# Side-chain replacements in a nanobody against a hinge domain protein

The target is a ubiquinol-cytochrome C reductase hinge domain-containing protein from Obtectomera: MSADMYSSSATDQLTKERGICMEKNCDVRRVFMTLKECQNRIKSKTYTAETCHQETVDLIEAIDHCVGDKAFIKFA

The starting binder is a nanobody: EVQVVESGGGLVQPGGSLRLSCAASGFSVSFSSALVAWYRQAPGNQHERVAIIADESLTRYRDSVKGRFTISRDNAKNTGYLQMNSLKSEDTAVYYCATYLLRKGDEVRLKEYWGQGTQVTVSS

Structure prediction before any mutation:
Amino acid sequence: MSADMYSSSATDQLTKERGICMEKNCDVRRVFMTLKECQNRIKSKTYTAETCHQETVDLIEAIDHCVGDKAFIKFA
Amino acid sequence: EVQVVESGGGLVQPGGSLRLSCAASGFSVSFSSALVAWYRQAPGNQHERVAIIADESLTRYRDSVKGRFTISRDNAKNTGYLQMNSLKSEDTAVYYCATYLLRKGDEVRLKEYWGQGTQVTVSS
């Protein structure tokens, strides 16, 4: 299995379709930006209990919704 | 290298229960940093996420399994679990465990690792 979840240049159909969603889908783009903001906030601190788990779950859900049934071939 | 292996599938009658396990190995960081999800795919259908767990206070379920399935994890054993109760014929599918790691860098990179799947069959 590919380690990268999304890449618009990938030959694997699931990874490619996720990459397209990351580039074009408004809902995916919105949640991606919240995750990026969280990650930037955390890396500016030496020690923090804050995690980006909520934002990560939100992104996975948004990508799965956007991809829909285009990814079935990955598991066939 | 990272490996993910599912187990616990089988044939069960409607109303029965099964517990799936998702054993992970080879992470370069602690397993507790990973998110664990269960997906399923029946023949002719799209795969769908059934449940996801980030930590003990952050779990989410597909509406059709809420109240029947419970996702959990034992970080000391590098293992995720899916307890499936009150099984219905519509739950028949291959169940896949996926793990997700968020990598730091200039861009947000989310890595995923999948197992090979375990068959669950619910029939009378």

The site spans the target's N-terminal loop (S2 to Y6), helical surfaces around R18, F32 to K43 and H53 to D64, and a C-terminal loop. Numbering is sequential along each chain. All structures and outcomes are computed, not measured. Each candidate is built on and compared with the template, the best design so far.

## Candidate 1

What follows from K to R at position 104, in the binder's CDR3?

Prediction: The replacement is predicted to be neutral. Lysine only grazes target Q39, and arginine merely brushes Q39, I42 and K43. The starting design remains the template.

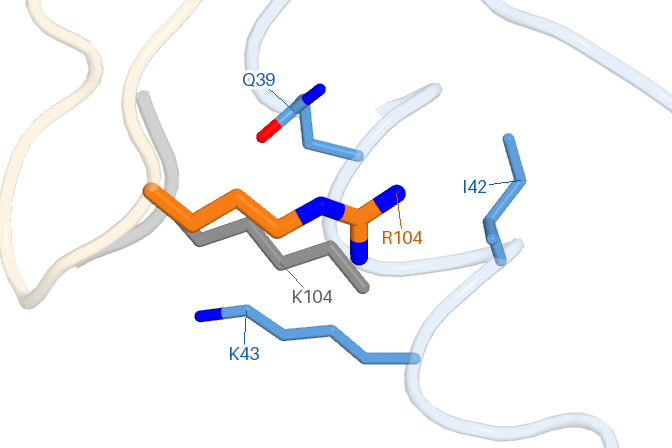
K to R at position 104, with the old side chain gray, the new one orange and target Q39, I42 and K43 blue. Throughout, dashed lines are the polar contacts of just the one model drawn; the discussion ignores those that don't recur across predictions.

## Candidate 2

How do D to N at position 55 (CDR2) and E to Q at position 112 (CDR3) fare?

Prediction: The pair is predicted to be neutral and is not kept. Asparagine preserves the hydrogen bond to target H53. Glutamine trades salt bridges with target R18 and K74 for a hydrogen bond to R18, suggesting that these negative charges are dispensable.

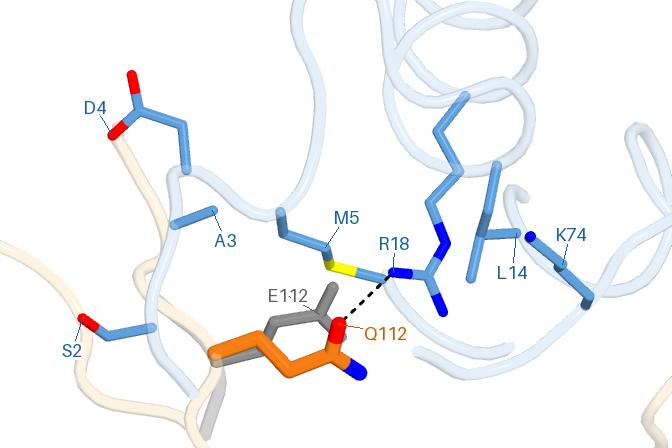
E to Q at position 112, with target A3, M5, R18 and K74.

## Candidate 3

What about R to T at position 60 (CDR2) with K to F at position 111 (CDR3)?

Prediction: A neutral result is predicted, so the template stands. Threonine gives up salt bridges to target D58 and E61, and phenylalanine loses the one to target D4. The contacts do not explain why this costs so little.

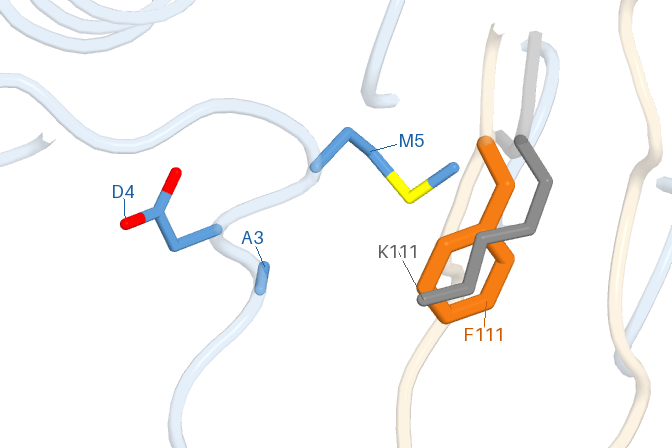
K to F at position 111, with target A3, D4 and M5.

## Candidate 4

What if CDR3 takes R to Y at position 103 and E to F at position 112?

Prediction: Together they are predicted to be neutral, and neither is retained. Position 103 bonds to target Q39 through its backbone, which tyrosine also supplies. Phenylalanine exchanges salt bridges for packing against target R18 and F75.

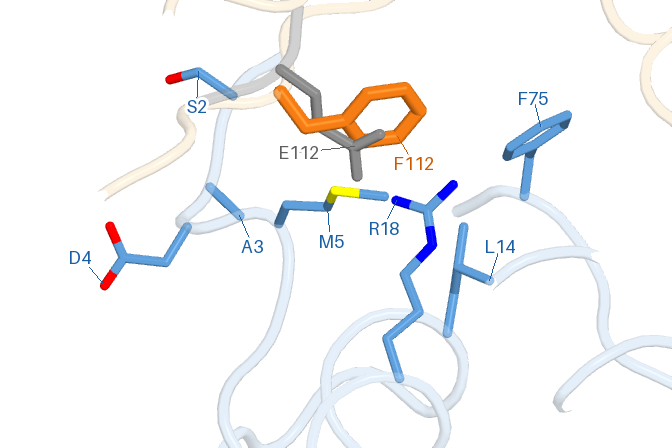
E to F at position 112, with target M5, R18 and F75.

## Candidate 5

What does V to A at position 108, in CDR3, do?

Prediction: It is predicted to be neutral, leaving the template unchanged. Alanine no longer reaches target K36 but still touches F32 and L35, while its backbone bonds to target Y6 and now Q39.

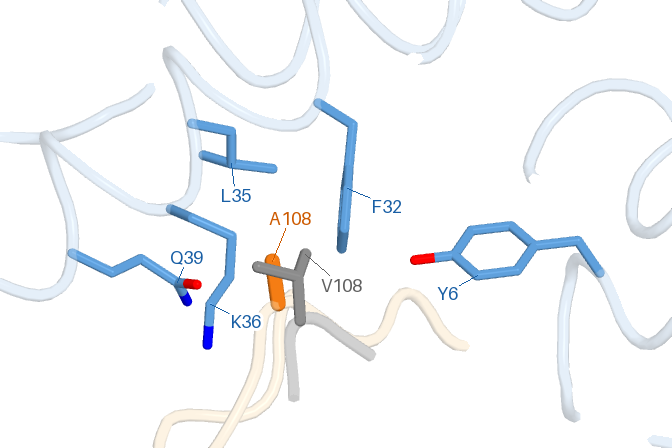
V to A at position 108, with target Y6, F32, L35, K36 and Q39.

## Candidate 6

How does L to I at position 35 (CDR1) combine with E to L at position 112?

Prediction: The combination is predicted to be neutral and is set aside. Isoleucine adds target I60 to its contacts with T56 and V57. Leucine at 112 loses both salt bridges and the backbone bond to target A3. Gains and losses may cancel.

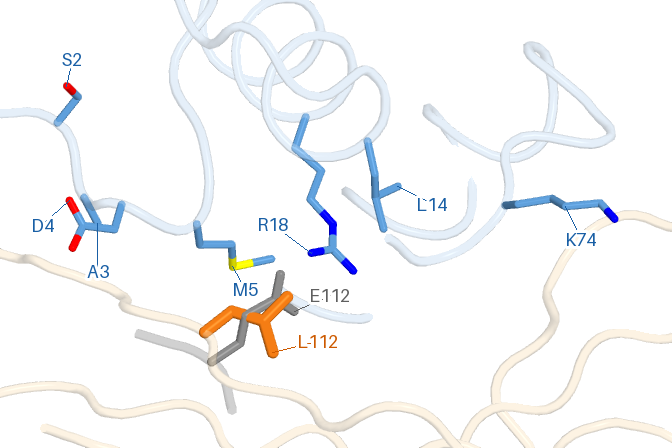
E to L at position 112, with target A3, M5, R18 and K74.

## Candidate 7

What comes of Y to F at position 100 and V to H at position 108, both in CDR3?

Prediction: The predicted effect is neutral, and the template stays. Either ring at 100 lies against target M5 and I60. Histidine loses valine's helix contacts and only skims target Y6.

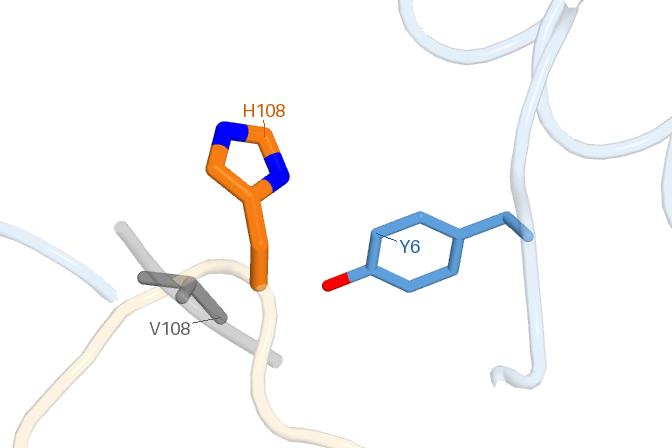
V to H at position 108 near target Y6, with the old binder laid onto the new pose.

## Candidate 8

How does V to S at position 108 compare?

Prediction: Serine is predicted to be neutral and is not adopted. It keeps the backbone bond to target Y6 without valine's packing on F32, L35 and K36, so that packing seems to contribute little in this template.

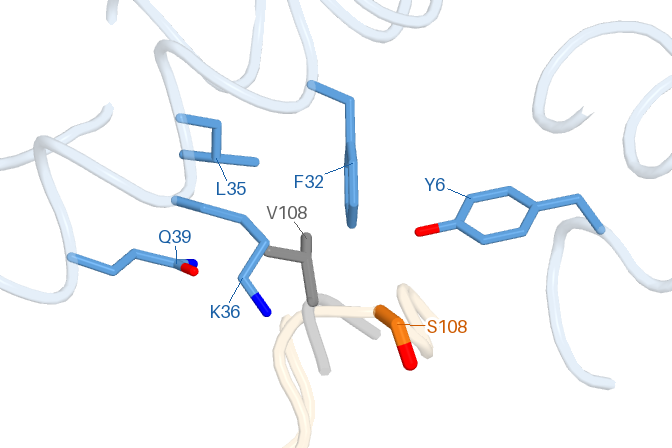
V to S at position 108, with target Y6, F32, L35 and K36.

## Candidate 9

What is the effect of R to V at position 109, in CDR3?

Prediction: This is predicted to be neutral, so arginine stays. Its salt bridge to target D4 gives way to glancing contacts, perhaps tolerated because binder K111 also pairs with D4.

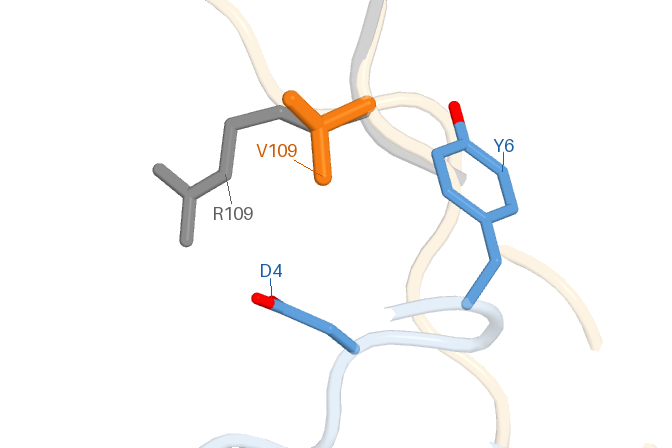
R to V at position 109, with target D4 and Y6.

## Candidate 10

What happens with L to Q at position 102 and E to S at position 112, both in CDR3?

Prediction: The pair is predicted to be beneficial and becomes the template. Glutamine swaps packing on target L35 for a hydrogen bond to Q39. Serine drops the salt bridges but keeps its contacts with target A3 and M5, and binder Y100 gains a hydrogen bond to target R18. A smaller residue may make room for that bond, though neither replacement can be credited alone.

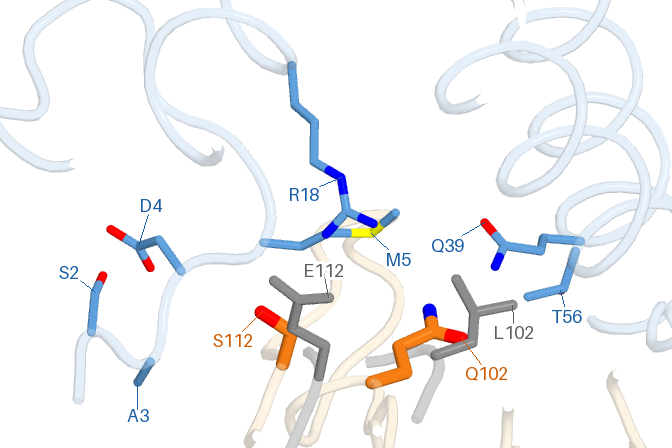
L to Q at position 102 and E to S at position 112, with target A3, M5, R18 and Q39.

## Candidate 11

What does S to R at position 112 do?

Prediction: Arginine is predicted to be deleterious, so serine stays. It loses the contacts with target A3 and M5 and puts a positive charge beside target R18. Repulsion is a likely cause, since candidate 6 lost the same backbone bond without penalty.

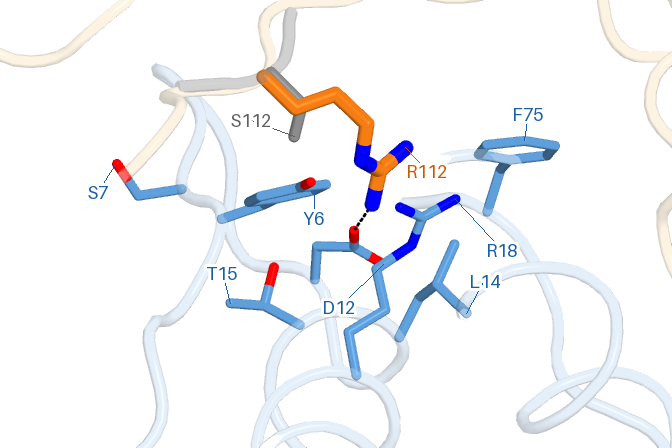
S to R at position 112, with target L14, R18 and F75.

## Candidate 12

How does V to A at position 108 fare on the present template?

Prediction: Here it is predicted to be beneficial and is carried forward. Alanine keeps target Y6, F32 and L35 as partners while releasing K36 and Q39, and binder Q102 gains a hydrogen bond to target T56. The same replacement is neutral in candidate 5, so its value apparently depends on residue 102, 112 or both.

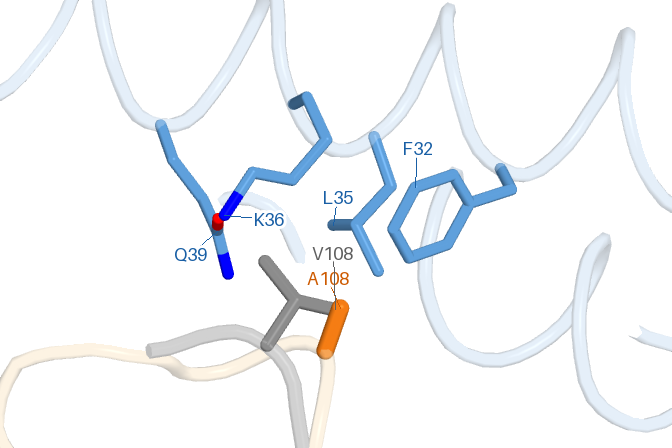
V to A at position 108, with target F32, L35, K36 and Q39.

## Candidate 13

What if CDR2 takes I to N at position 52 and L to Q at position 58?

Prediction: The pair is predicted to be strongly deleterious and is discarded. In the template, isoleucine covers target V57 and I60, and leucine rests against target H53 and Q54. The candidate cannot be placed reliably, so its contacts are unknown. Polar amides plausibly suit this partly hydrophobic surface poorly.

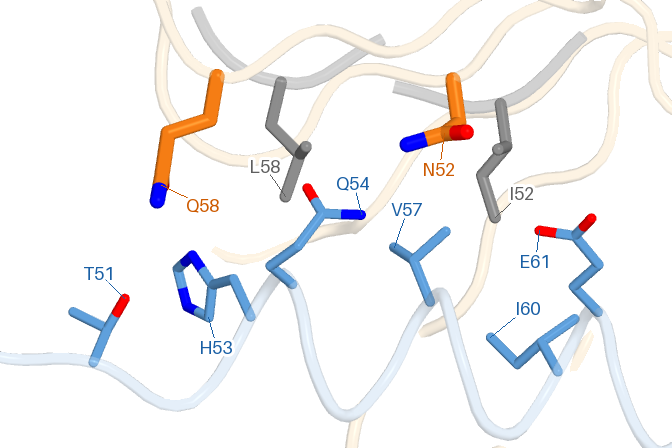
I to N at position 52 and L to Q at position 58, with target H53, Q54, V57 and I60.

## Candidate 14

What results from D to S at position 55 with R to E at position 60?

Prediction: The outcome is predicted to be neutral, and the template holds. Serine loses the hydrogen bond to target H53. Glutamate forfeits two salt bridges and approaches the like charge of target D58, but bonds to Q54. New framework contacts with target F72 and I73 may compensate.

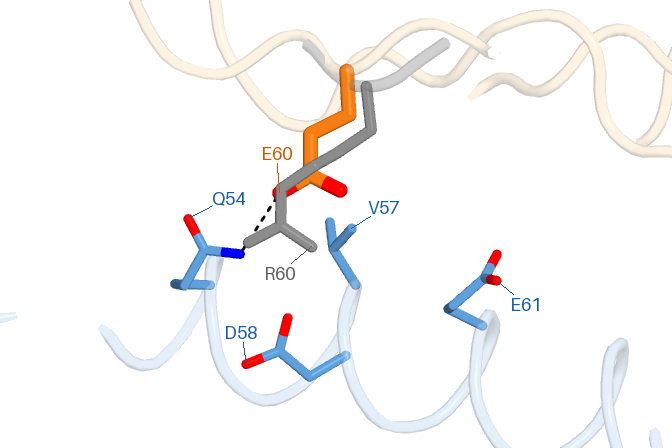
R to E at position 60, with target Q54, V57, D58 and E61.

## Candidate 15

How do L to A at position 58 and S to T at position 112 fare?

Prediction: They are predicted to be beneficial, and both enter the template. Alanine still touches target H53 but releases Q54, while threonine keeps serine's contacts with target A3 and M5. These local changes explain little. The gain may involve the framework, where binder Y39 and H47 now meet target I73.

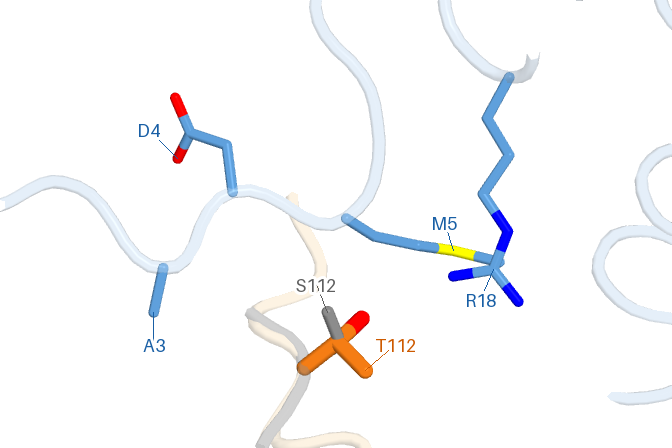
S to T at position 112, with target A3, D4, M5 and R18.

## Candidate 16

What about A to S at position 58 with Q to Y at position 102?

Prediction: A deleterious effect is predicted, so neither is kept. Serine trades packing on target H53 for a hydrogen bond to Q54. Tyrosine still bonds to target T56 and also leans on it, while binder A108 loses target L35. The ring may crowd the loop, but either replacement could be responsible.

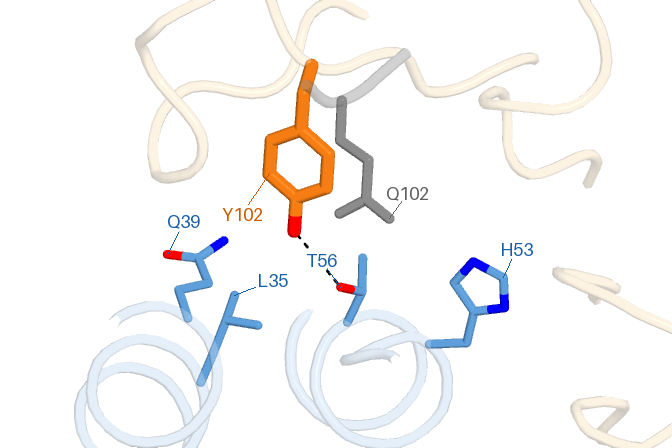
Q to Y at position 102, with target L35, Q39, H53 and T56.

## Candidate 17

What follows from A to V at position 108 and T to S at position 112?

Prediction: This pair is predicted to be strongly deleterious and is dropped. Valine touches target K36 in place of L35, while serine keeps threonine's contacts. The direction agrees with candidate 12, but such modest contact changes do not explain the size of the loss.

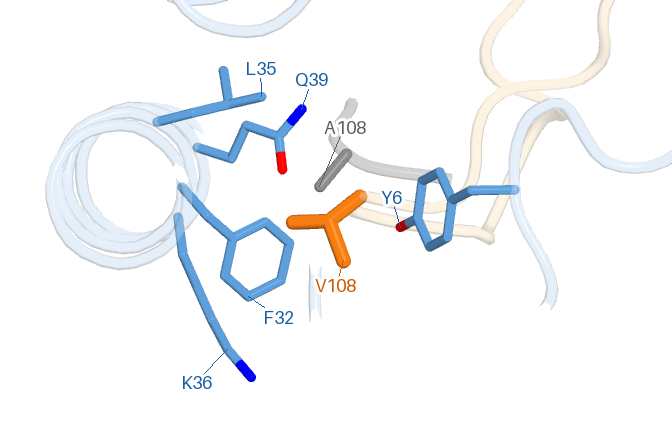
A to V at position 108, with target Y6, F32, L35 and K36.

## What the target wants

Candidate 15 is the best design overall and is predicted to be far better than the start. It carries A58, Q102, A108 and T112: EVQVVESGGGLVQPGGSLRLSCAASGFSVSFSSALVAWYRQAPGNQHERVAIIADESATRYRDSVKGRFTISRDNAKNTGYLQMNSLKSEDTAVYYCATYLQRKGDEARLKTYWGQGTQVTVSS

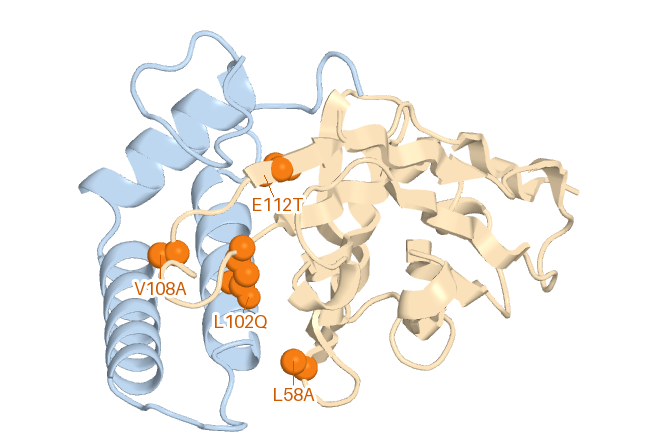
The final complex, with the target pale blue, the binder pale orange and side chains that differ from the start as orange spheres.

The predictions favor a CDR3 whose backbone, at positions 108, 110 and 112, bonds to target Y6, M5 and A3, while binder Y100 and L110 cover target M5 and I60. The preferred combination has glutamine at 102, alanine at 108 and a small, uncharged threonine at 112. In CDR2, it has hydrophobic I52 against target I60 and a small alanine at 58 against target H53. Binder framework residues Y39 and R49 engage target D64, though neither is varied here.

Salt bridges from binder positions 60, 109 and 111 appear dispensable in the variants tried. The predictions argue against arginine at 112 and against three pairings: polar amides at 52 and 58, serine at 58 with tyrosine at 102, and valine at 108 with serine at 112 once alanine occupies 58.